# A nanobody against acylphosphatase, mutant by mutant

The starting design is a 116-residue nanobody seated against two loops and a helix of acylphosphatase from *Alcanivorax borkumensis*.

Target: MTTKHVLVSGIVQGVGYRAWARQEATRRNLTGWVRNCADGRVEALLEGEADAVDDMLNAMHQGPALAQVDRILVEEGNNDDDGPRSTHFEVT

Starting nanobody: EVQLVESGGGLVQPGRSLTLSCAASGFTFSDFSMGWYRQAPGKQRELVAAIVLGRARYADSVKGRFTISRDNAKNSIYLQMNSLRPEDTALYYCIATNDNAFEKYWGQGTQVTVSS

Co-folded model of the target and the binder:
């Protein structure tokens, strides 16, 4: 079980990125969330098996058809942000 | 029923212009980002132009020659293609995606052939 916090930069809002990420994360049995940031980035928390999280990160560099991903910042998500454990991947 | 219908393709000589149109129906047009992809024989499909949040962007190979525009009143996008080259020969597809719903639609394509 691995948790990663990511920030995605580029043309990533208004292109279906969040809906795409939810589908791709759900397909990989990941839990967590994705949201649009006020600064134009997309923020996500990815939680699940390490290989599945890595596969999801690779897919996020491409994103949906109209997206242009410039950079993904990745941090380990093992911090003290311990709300109730998510049972699915949601758009927030 | 959702439809994206491309039109305006044809055979043109190098250096000439064409305008492609994509008419959309069956969804709330203003909720979708729109763009144009193209695919030449034996090549991968590539982005040509997109309008996202009111901003246009272009593939490097068409910058300065192609212009994308959007008319919400007509539920349409357009691609003005100037100074056409033989390498612009491709099947051109309209694409629509909704940021908040898991909806993505492709048109059937319109052929553009640039040849002497």
């Amino acid at each position: 079980m691995t948790t990663k916090h990511v920030l995605v930069s580029g043309i990533v809002q208004g292109v279906g990125y969040r809906a795409w990420a939810r589908q791709e994360a759900t397909r990989r049995n990941l839990t967590g969330w994705v949201r649009n940031c006020a600064d134009g980035r997309v923020e996500a928390l990815l939680e699940g098996e390490a290989d599945a999280v890595d596969d999801m990160l690779n897919a996020m560099h491409q994103g949906p058809a109209l997206a242009q991903v410039d950079r993904i910042l990745v941090e380990e998500g093992n911090n003290d942000d311990d709300g109730p454990r998510s049972t699915h991947f949601e758009v927030t | 029923e959702v439809q994206l219908v491309e039109s305006g393709g044809g055979l043109v000589q190098p250096g000439r212009s064409l305008t492609l149109s994509c008419a959309a129906s069956g969804f709330t047009f203003s909720d979708f980002s729109m763009g144009w992809y193209r695919q030449a024989p034996g090549k991968q499909r590539e982005l040509v132009a997109a309008i996202v949040l009111g901003r246009a962007r272009y593939a490097d190979s068409v910058k300065g020659r192609f212009t994308i525009s959007r008319d919400n009143a007509k539920n349409s996008i357009y691609l003005q293609m100037n100074s056409l080259r033989p390498e612009d020969t491709a099947l051109y597809y309209c694409i629509a995606t909704n940021d908040n719903a898991f909806e993505k639609y492709w048109g059937q394509g319109t052929q553009v052939t640039v040849s002497s």

All structures and binding outcomes here come from computation, not experiment. Numbering is sequential along each chain, with no antibody scheme.

The binder's Asp99, in CDR3, hydrogen-bonds to the backbone of target Gly14, Val15 and Gly16 and forms a salt bridge with target Arg18. CDR1 and CDR2 meet the same glycine-rich loop, while binder Tyr37, Ile95 and Thr97 cover target Ala65 and Leu66. Each mutant is built on and compared with the baseline, the best design so far.

## 1. N98S and F102Y

In CDR3, Asn98 grazes target Gly16, and Phe102 rests on the target helix at Ala19 and Gln23. What do serine and tyrosine bring?

Result: Predicted affinity is higher, and this becomes the baseline. Ser98 makes a backbone hydrogen bond with target Gly16, and Tyr102 adds packing on target Trp20. Either could explain the gain.

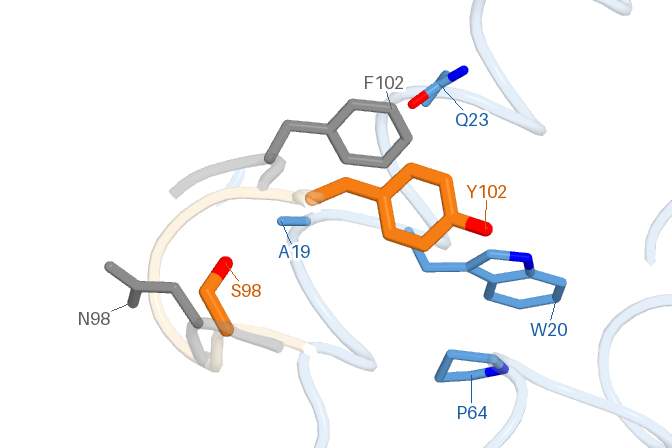
F102Y and N98S near target Ala19, Trp20, Gln23 and Pro64, with old side chains gray, new ones orange and target residues blue. Each close-up shows one of several predicted models, with close polar atoms joined by dashes; the description keeps to bonds found in a majority of the models.

## 2. L53F and T97N

Leu53 in CDR2 lies against target Gly14, and Thr97 against target Leu66. How do a ring and an amide fare?

Result: The pair is predicted to be deleterious. Phe53 also reaches target Gln13, but Tyr102 loses target Trp20. Asn97 still meets the leucine, probably a poor partner for its polar amide.

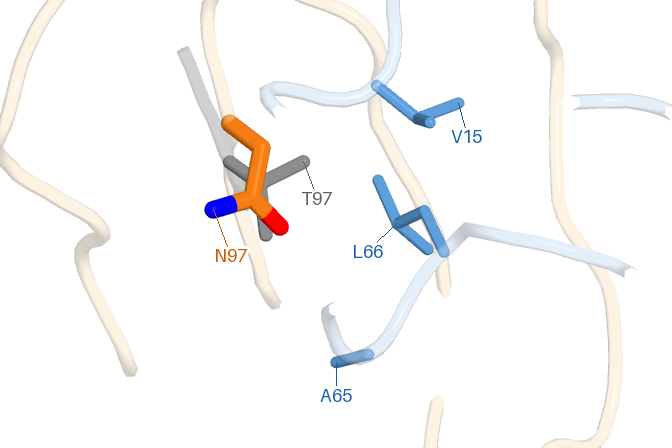
T97N beside target Val15, Ala65 and Leu66.

## 3. S33N and A101Y

Ser33 in CDR1 hydrogen-bonds to the target's Gly14 backbone, and Ala101 in CDR3 brushes target Ala19. What happens when both grow?

Result: The change is predicted to be neutral, so the baseline stands. Asn33 keeps the bond and Tyr101 stays peripheral. Tyr102 gains a hydrogen bond to target Ala65 while Asp99 loses one to target Gly14, perhaps an even trade.

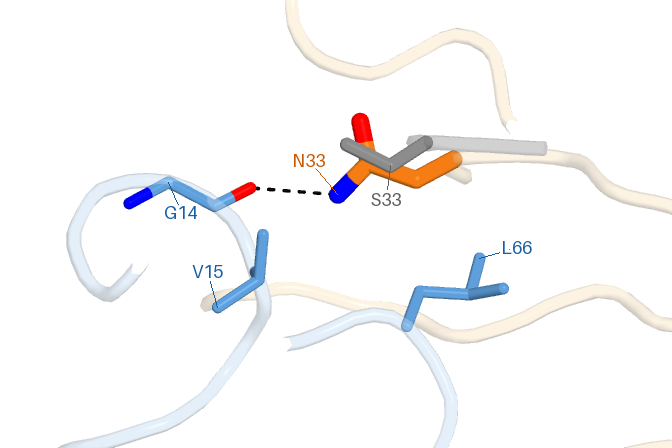
S33N beside target Gly14, Val15 and Leu66.

## 4. R57N and A101V

Arg57 in CDR2 touches target Ile11 and hydrogen-bonds to target Leu66, Ala67 and Gln68, while Ala101 skims target Ala19. What follows from asparagine and valine?

Result: Predicted affinity is higher, and both mutations carry forward. Asn57 keeps only target Ile11, Val101 stays marginal, and framework Leu47 now meets target Gln68. With several hydrogen bonds gone, the contacts do not readily explain the gain.

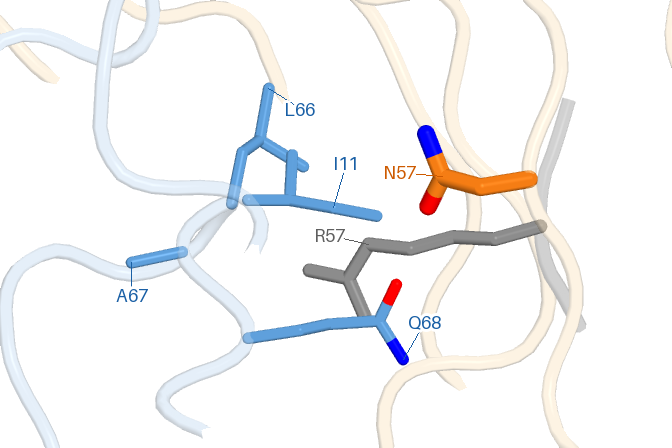
R57N beside target Ile11, Leu66, Ala67 and Gln68.

## 5. T97V and V101A

Thr97 sits on target Leu66, and Val101 grazes target Ala19. What if a methyl replaces the threonine hydroxyl and alanine returns?

Result: This mutant is predicted to be beneficial and becomes the baseline. Val97 spans target Val15 and Leu66, Ala101 makes little contact, and Asp99 regains its bond to target Gly14. Valine plausibly suits those two hydrophobic neighbours better than threonine.

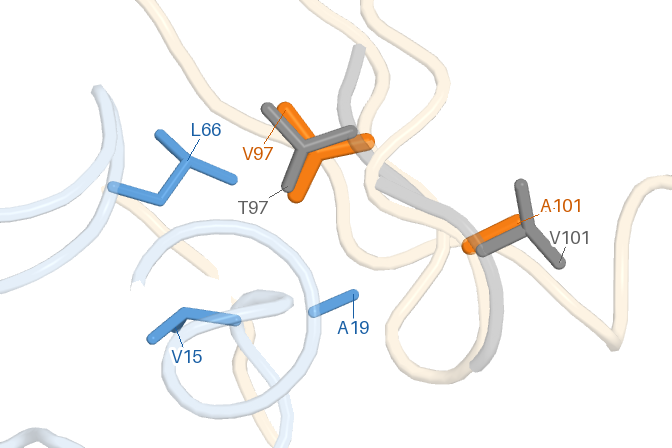
T97V and V101A with target Val15, Ala19 and Leu66.

## 6. I95V and S98Y

Ile95 presses on target Leu66, while Ser98 now only skims target Val15 and Gly16. What comes of shrinking one and enlarging the other?

Result: Predicted affinity is lower. Val95 keeps the leucine contact and Tyr98 adds little. Tyr102 gains target Gln23 but loses Gly16, Pro64 and the Ala65 bond, suggesting that CDR3 shifts unfavourably.

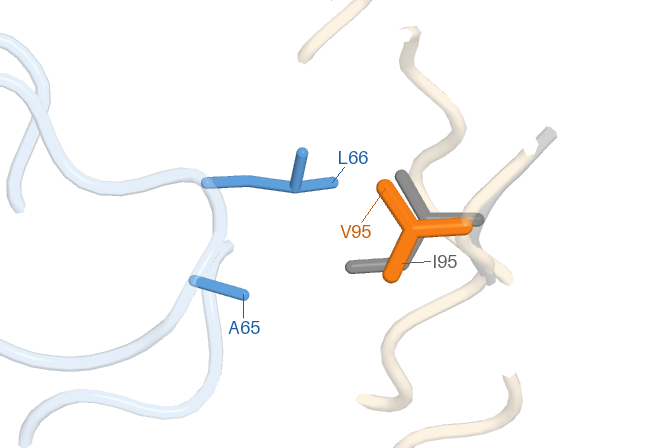
I95V beside target Ala65 and Leu66.

## 7. N57Y and I95M

Asn57 contacts target Ile11, and Ile95 target Leu66. How do longer side chains fit?

Result: The pair is predicted to be strongly deleterious. Both contacts persist and Met95 also reaches target Ala65, but binder Tyr37 and Tyr102 lose their hydrogen bonds to that residue, with Tyr37 switching to target Leu66. Methionine may be crowding the tyrosines out.

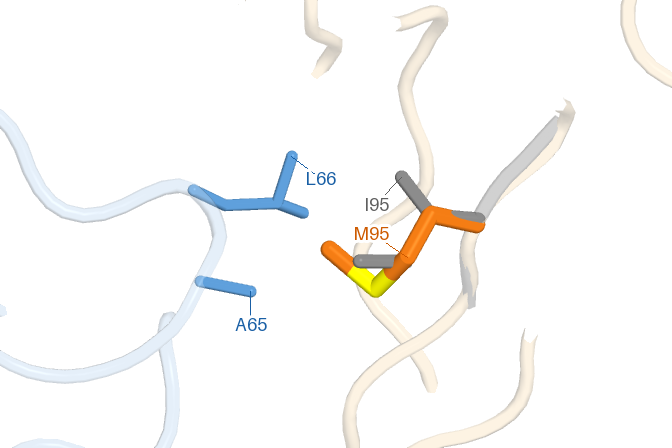
I95M beside target Ala65 and Leu66.

## 8. S33N and Y102R

Ser33 bonds to target Gly14. Tyr102 nestles among target Gly16, Ala19, Trp20 and Pro64 and bonds to the Ala65 backbone. What do asparagine and arginine do here?

Result: Predicted affinity is far lower, and no reliable binding pose emerges. Because S33N appears in neutral mutant 3, losing the aromatic ring is the likelier cause.

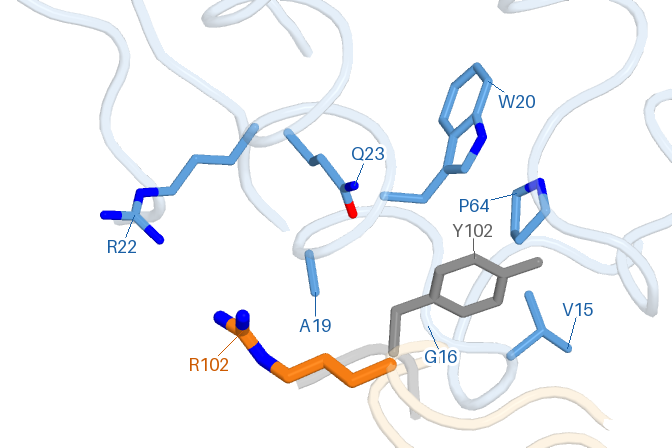
Y102R with target Gly16, Ala19, Trp20 and Pro64.

## 9. S33D and V52N

Ser33 bonds to target Gly14, and Val52 in CDR2 covers target Ile11, Gly14 and Val15. How does this patch take added polarity?

Result: The mutations are predicted to be strongly deleterious, and the binder's placement is uncertain. Charged aspartate cannot donate a hydrogen bond as serine can, and asparagine removes hydrophobic surface, so either may be responsible.

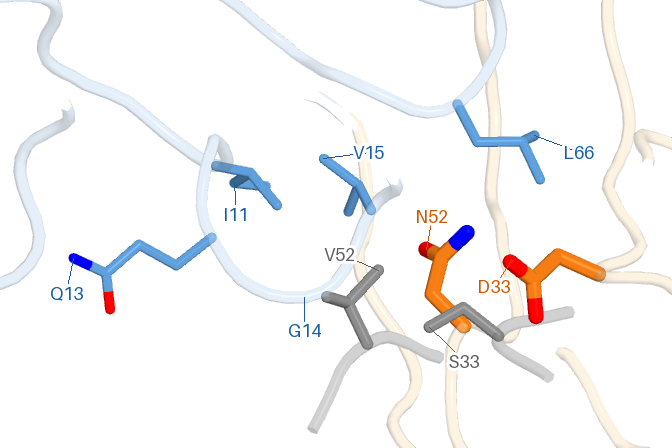
V52N and S33D with target Ile11, Gly14 and Val15.

## 10. D99N and A101F

Asp99 engages the target backbone from Gly14 to Gly16, plus Arg18, while Ala101 brushes the target helix. What do an amide and a ring change?

Result: Predicted affinity is much lower. Asn99 loses the salt bridge and bonds only to target Gly16, Phe101 hardly engages, and Tyr102 loses its bond to target Ala65. The loop's backbone NH groups and nearby arginine probably prefer an anion.

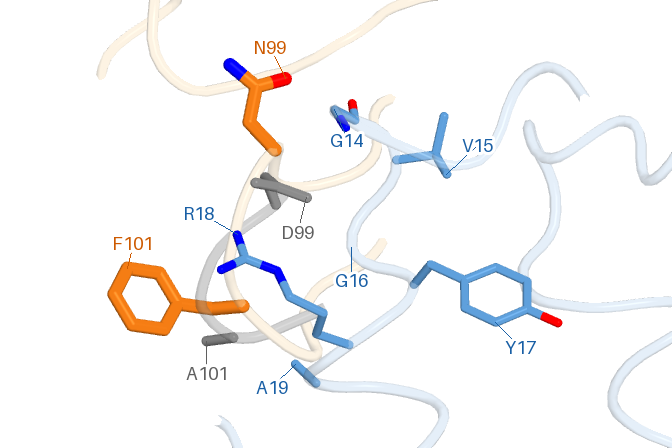
D99N and A101F with target Gly14 through Ala19.

## 11. L53Q and N100L

Leu53 now lies on target Gln13 and Gly14, and Asn100 in CDR3 grazes target Ala19. Does swapping their polarity matter?

Result: Predicted affinity is about the same, and the baseline stays. Gln53 retains target Gly14, and Leu100 only skims the helix. Neither position seems to depend much on polarity.

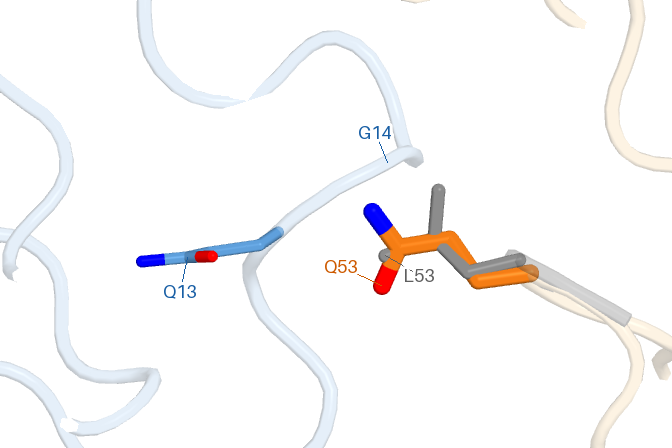
L53Q beside target Gln13 and Gly14.

## 12. F29I and M34S

In CDR1, Phe29 has no consistent target contact, and Met34 just reaches target Leu66. What happens when both shrink?

Result: The mutant is predicted to be deleterious. Their own contacts are unchanged, yet Tyr102 loses target Gly16, Trp20 and Pro64. Such residues usually pack into the nanobody core, so the effect may come from weaker loop support.

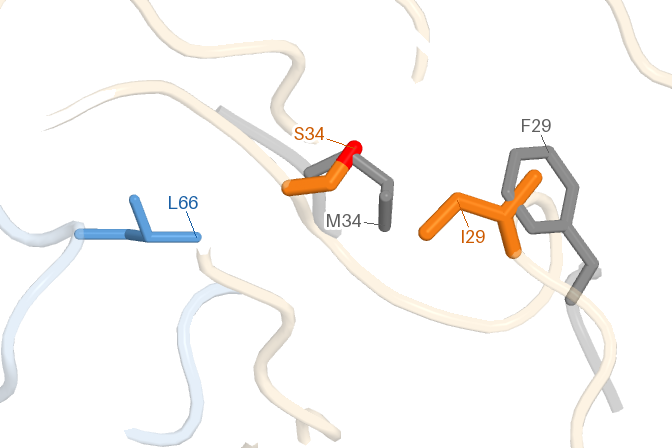
M34S and F29I with target Leu66.

## 13. N100F and A101H

Asn100 and Ala101 both lightly touch target Ala19. What do two rings contribute?

Result: They are predicted to be neutral and are not kept. Both merely brush the helix, apparently burying too little surface to matter.

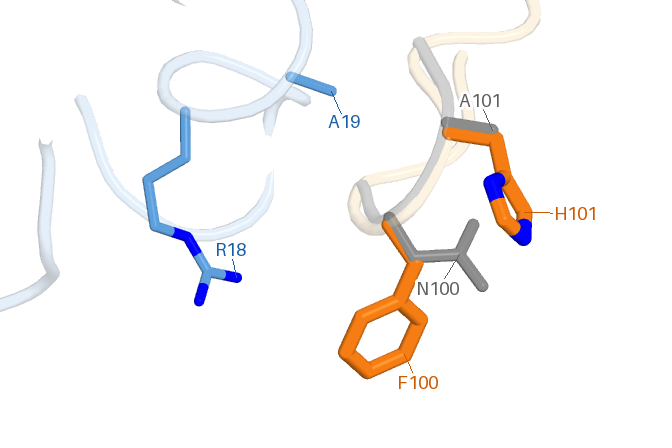
A101H and N100F beside target Arg18 and Ala19.

## 14. V97I and Y102M

Val97 contacts target Val15 and Leu66, while Tyr102 bridges the target's helix and Ala65 loop. How do other hydrophobic shapes compare?

Result: Predicted affinity is far lower. Ile97 trades target Val15 for Ala65, and Met102 holds only target Ala19 and Trp20, with no hydrogen bond. Hydrophobicity alone seems insufficient here.

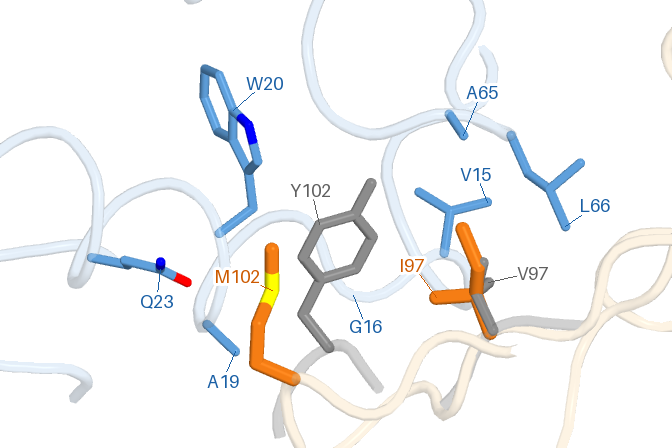
Y102M and V97I with target Val15, Ala19, Trp20, Ala65 and Leu66.

## 15. S33N and S98W

Ser33 bonds to target Gly14, and Ser98 skims target Val15 and Gly16. What does extra bulk do?

Result: The pair is predicted to be deleterious. Asn33 keeps its bond, Trp98 finds no lasting contact, Ile95 loses target Leu66, and Asp99 loses its bond to target Gly14. Together with mutant 6, this suggests that large rings at binder position 98 disturb CDR3.

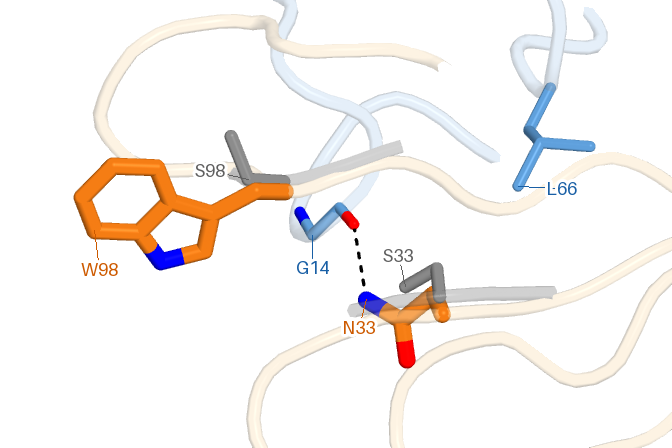
S33N and S98W with target Gly14 and Leu66.

## 16. S33Y and G35E

Near Ser33 and its bond to target Gly14, binder Gly35 grazes target Leu66. How do tyrosine and glutamate fare?

Result: Predicted affinity is much lower, with no dependable pose. Crowding by either side chain, or a charge beside the leucine, could be the cause.

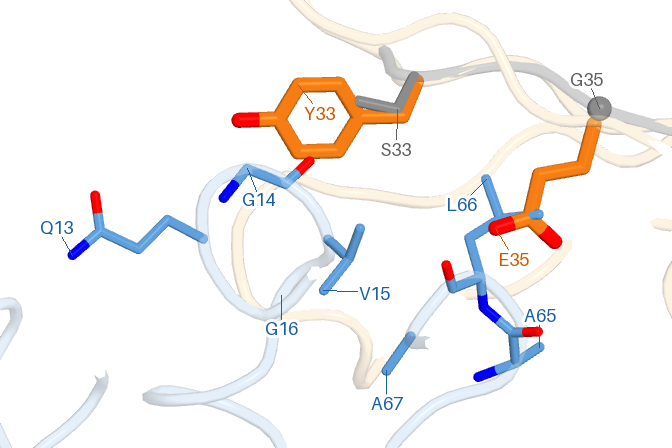
S33Y and G35E laid onto the baseline pose, with target Gly14, Val15 and Leu66.

## 17. L53E and D99A

Leu53 rests on target Gln13 and Gly14, and Asp99 holds the same loop and target Arg18. What if the negative charge moves from CDR3 to CDR2?

Result: The move is predicted to be strongly deleterious. Glu53 touches only target Gly14, while Ala99 loses the hydrogen bonds and salt bridge. As in mutant 10, the missing aspartate is the likely reason.

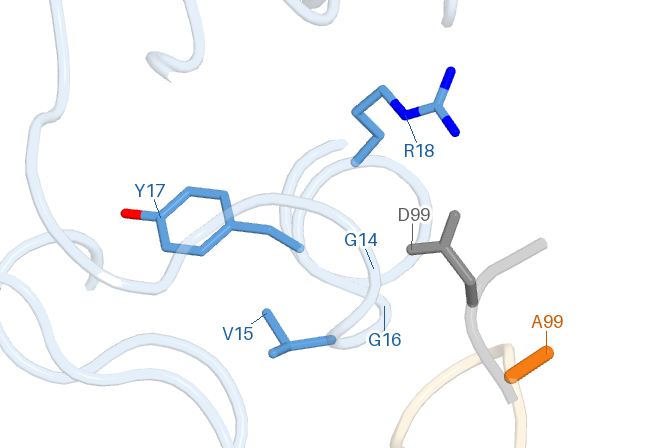
D99A with target Gly14 through Arg18.

## What this target wants

The best design is mutant 5, carrying R57N, T97V, N98S and F102Y. Its interface is confidently modelled, and its predicted affinity is far higher than the starting design's.

Final nanobody: EVQLVESGGGLVQPGRSLTLSCAASGFTFSDFSMGWYRQAPGKQRELVAAIVLGRANYADSVKGRFTISRDNAKNSIYLQMNSLRPEDTALYYCIAVSDNAYEKYWGQGTQVTVSS

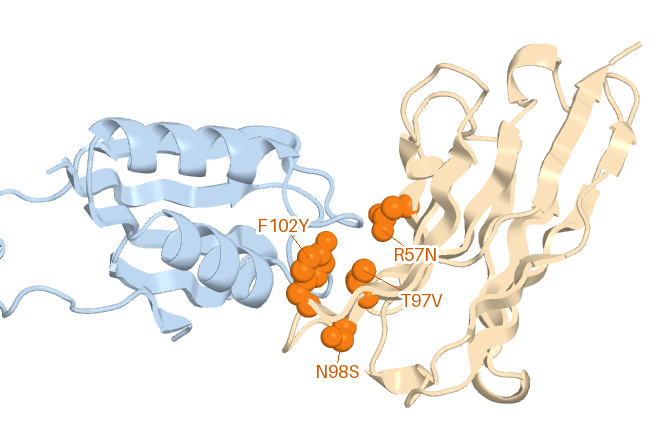
The final complex, with the target pale blue, the binder pale orange and side chains that differ from the start as orange spheres.

Because the mutations come in pairs, preferences at single positions are inferences. The predictions favor two binder anchors: Asp99, facing the glycine-rich loop and target Arg18, and Tyr102, whose ring meets the helix while it bonds to target Ala65. They also favor compact hydrophobic side chains, Val52, Ile95 and Val97, over target Ile11, Val15 and Leu66, with binder Ser33 and Tyr37 supplying hydrogen bonds to the target backbone. Asparagine suffices at binder position 57, and positions 100 and 101 tolerate variety.

The predictions argue against replacing either anchor, placing large rings at binder position 98, adding much bulk or a charge around positions 33 and 35, making the hydrophobic patch polar, or trimming the core beneath CDR1.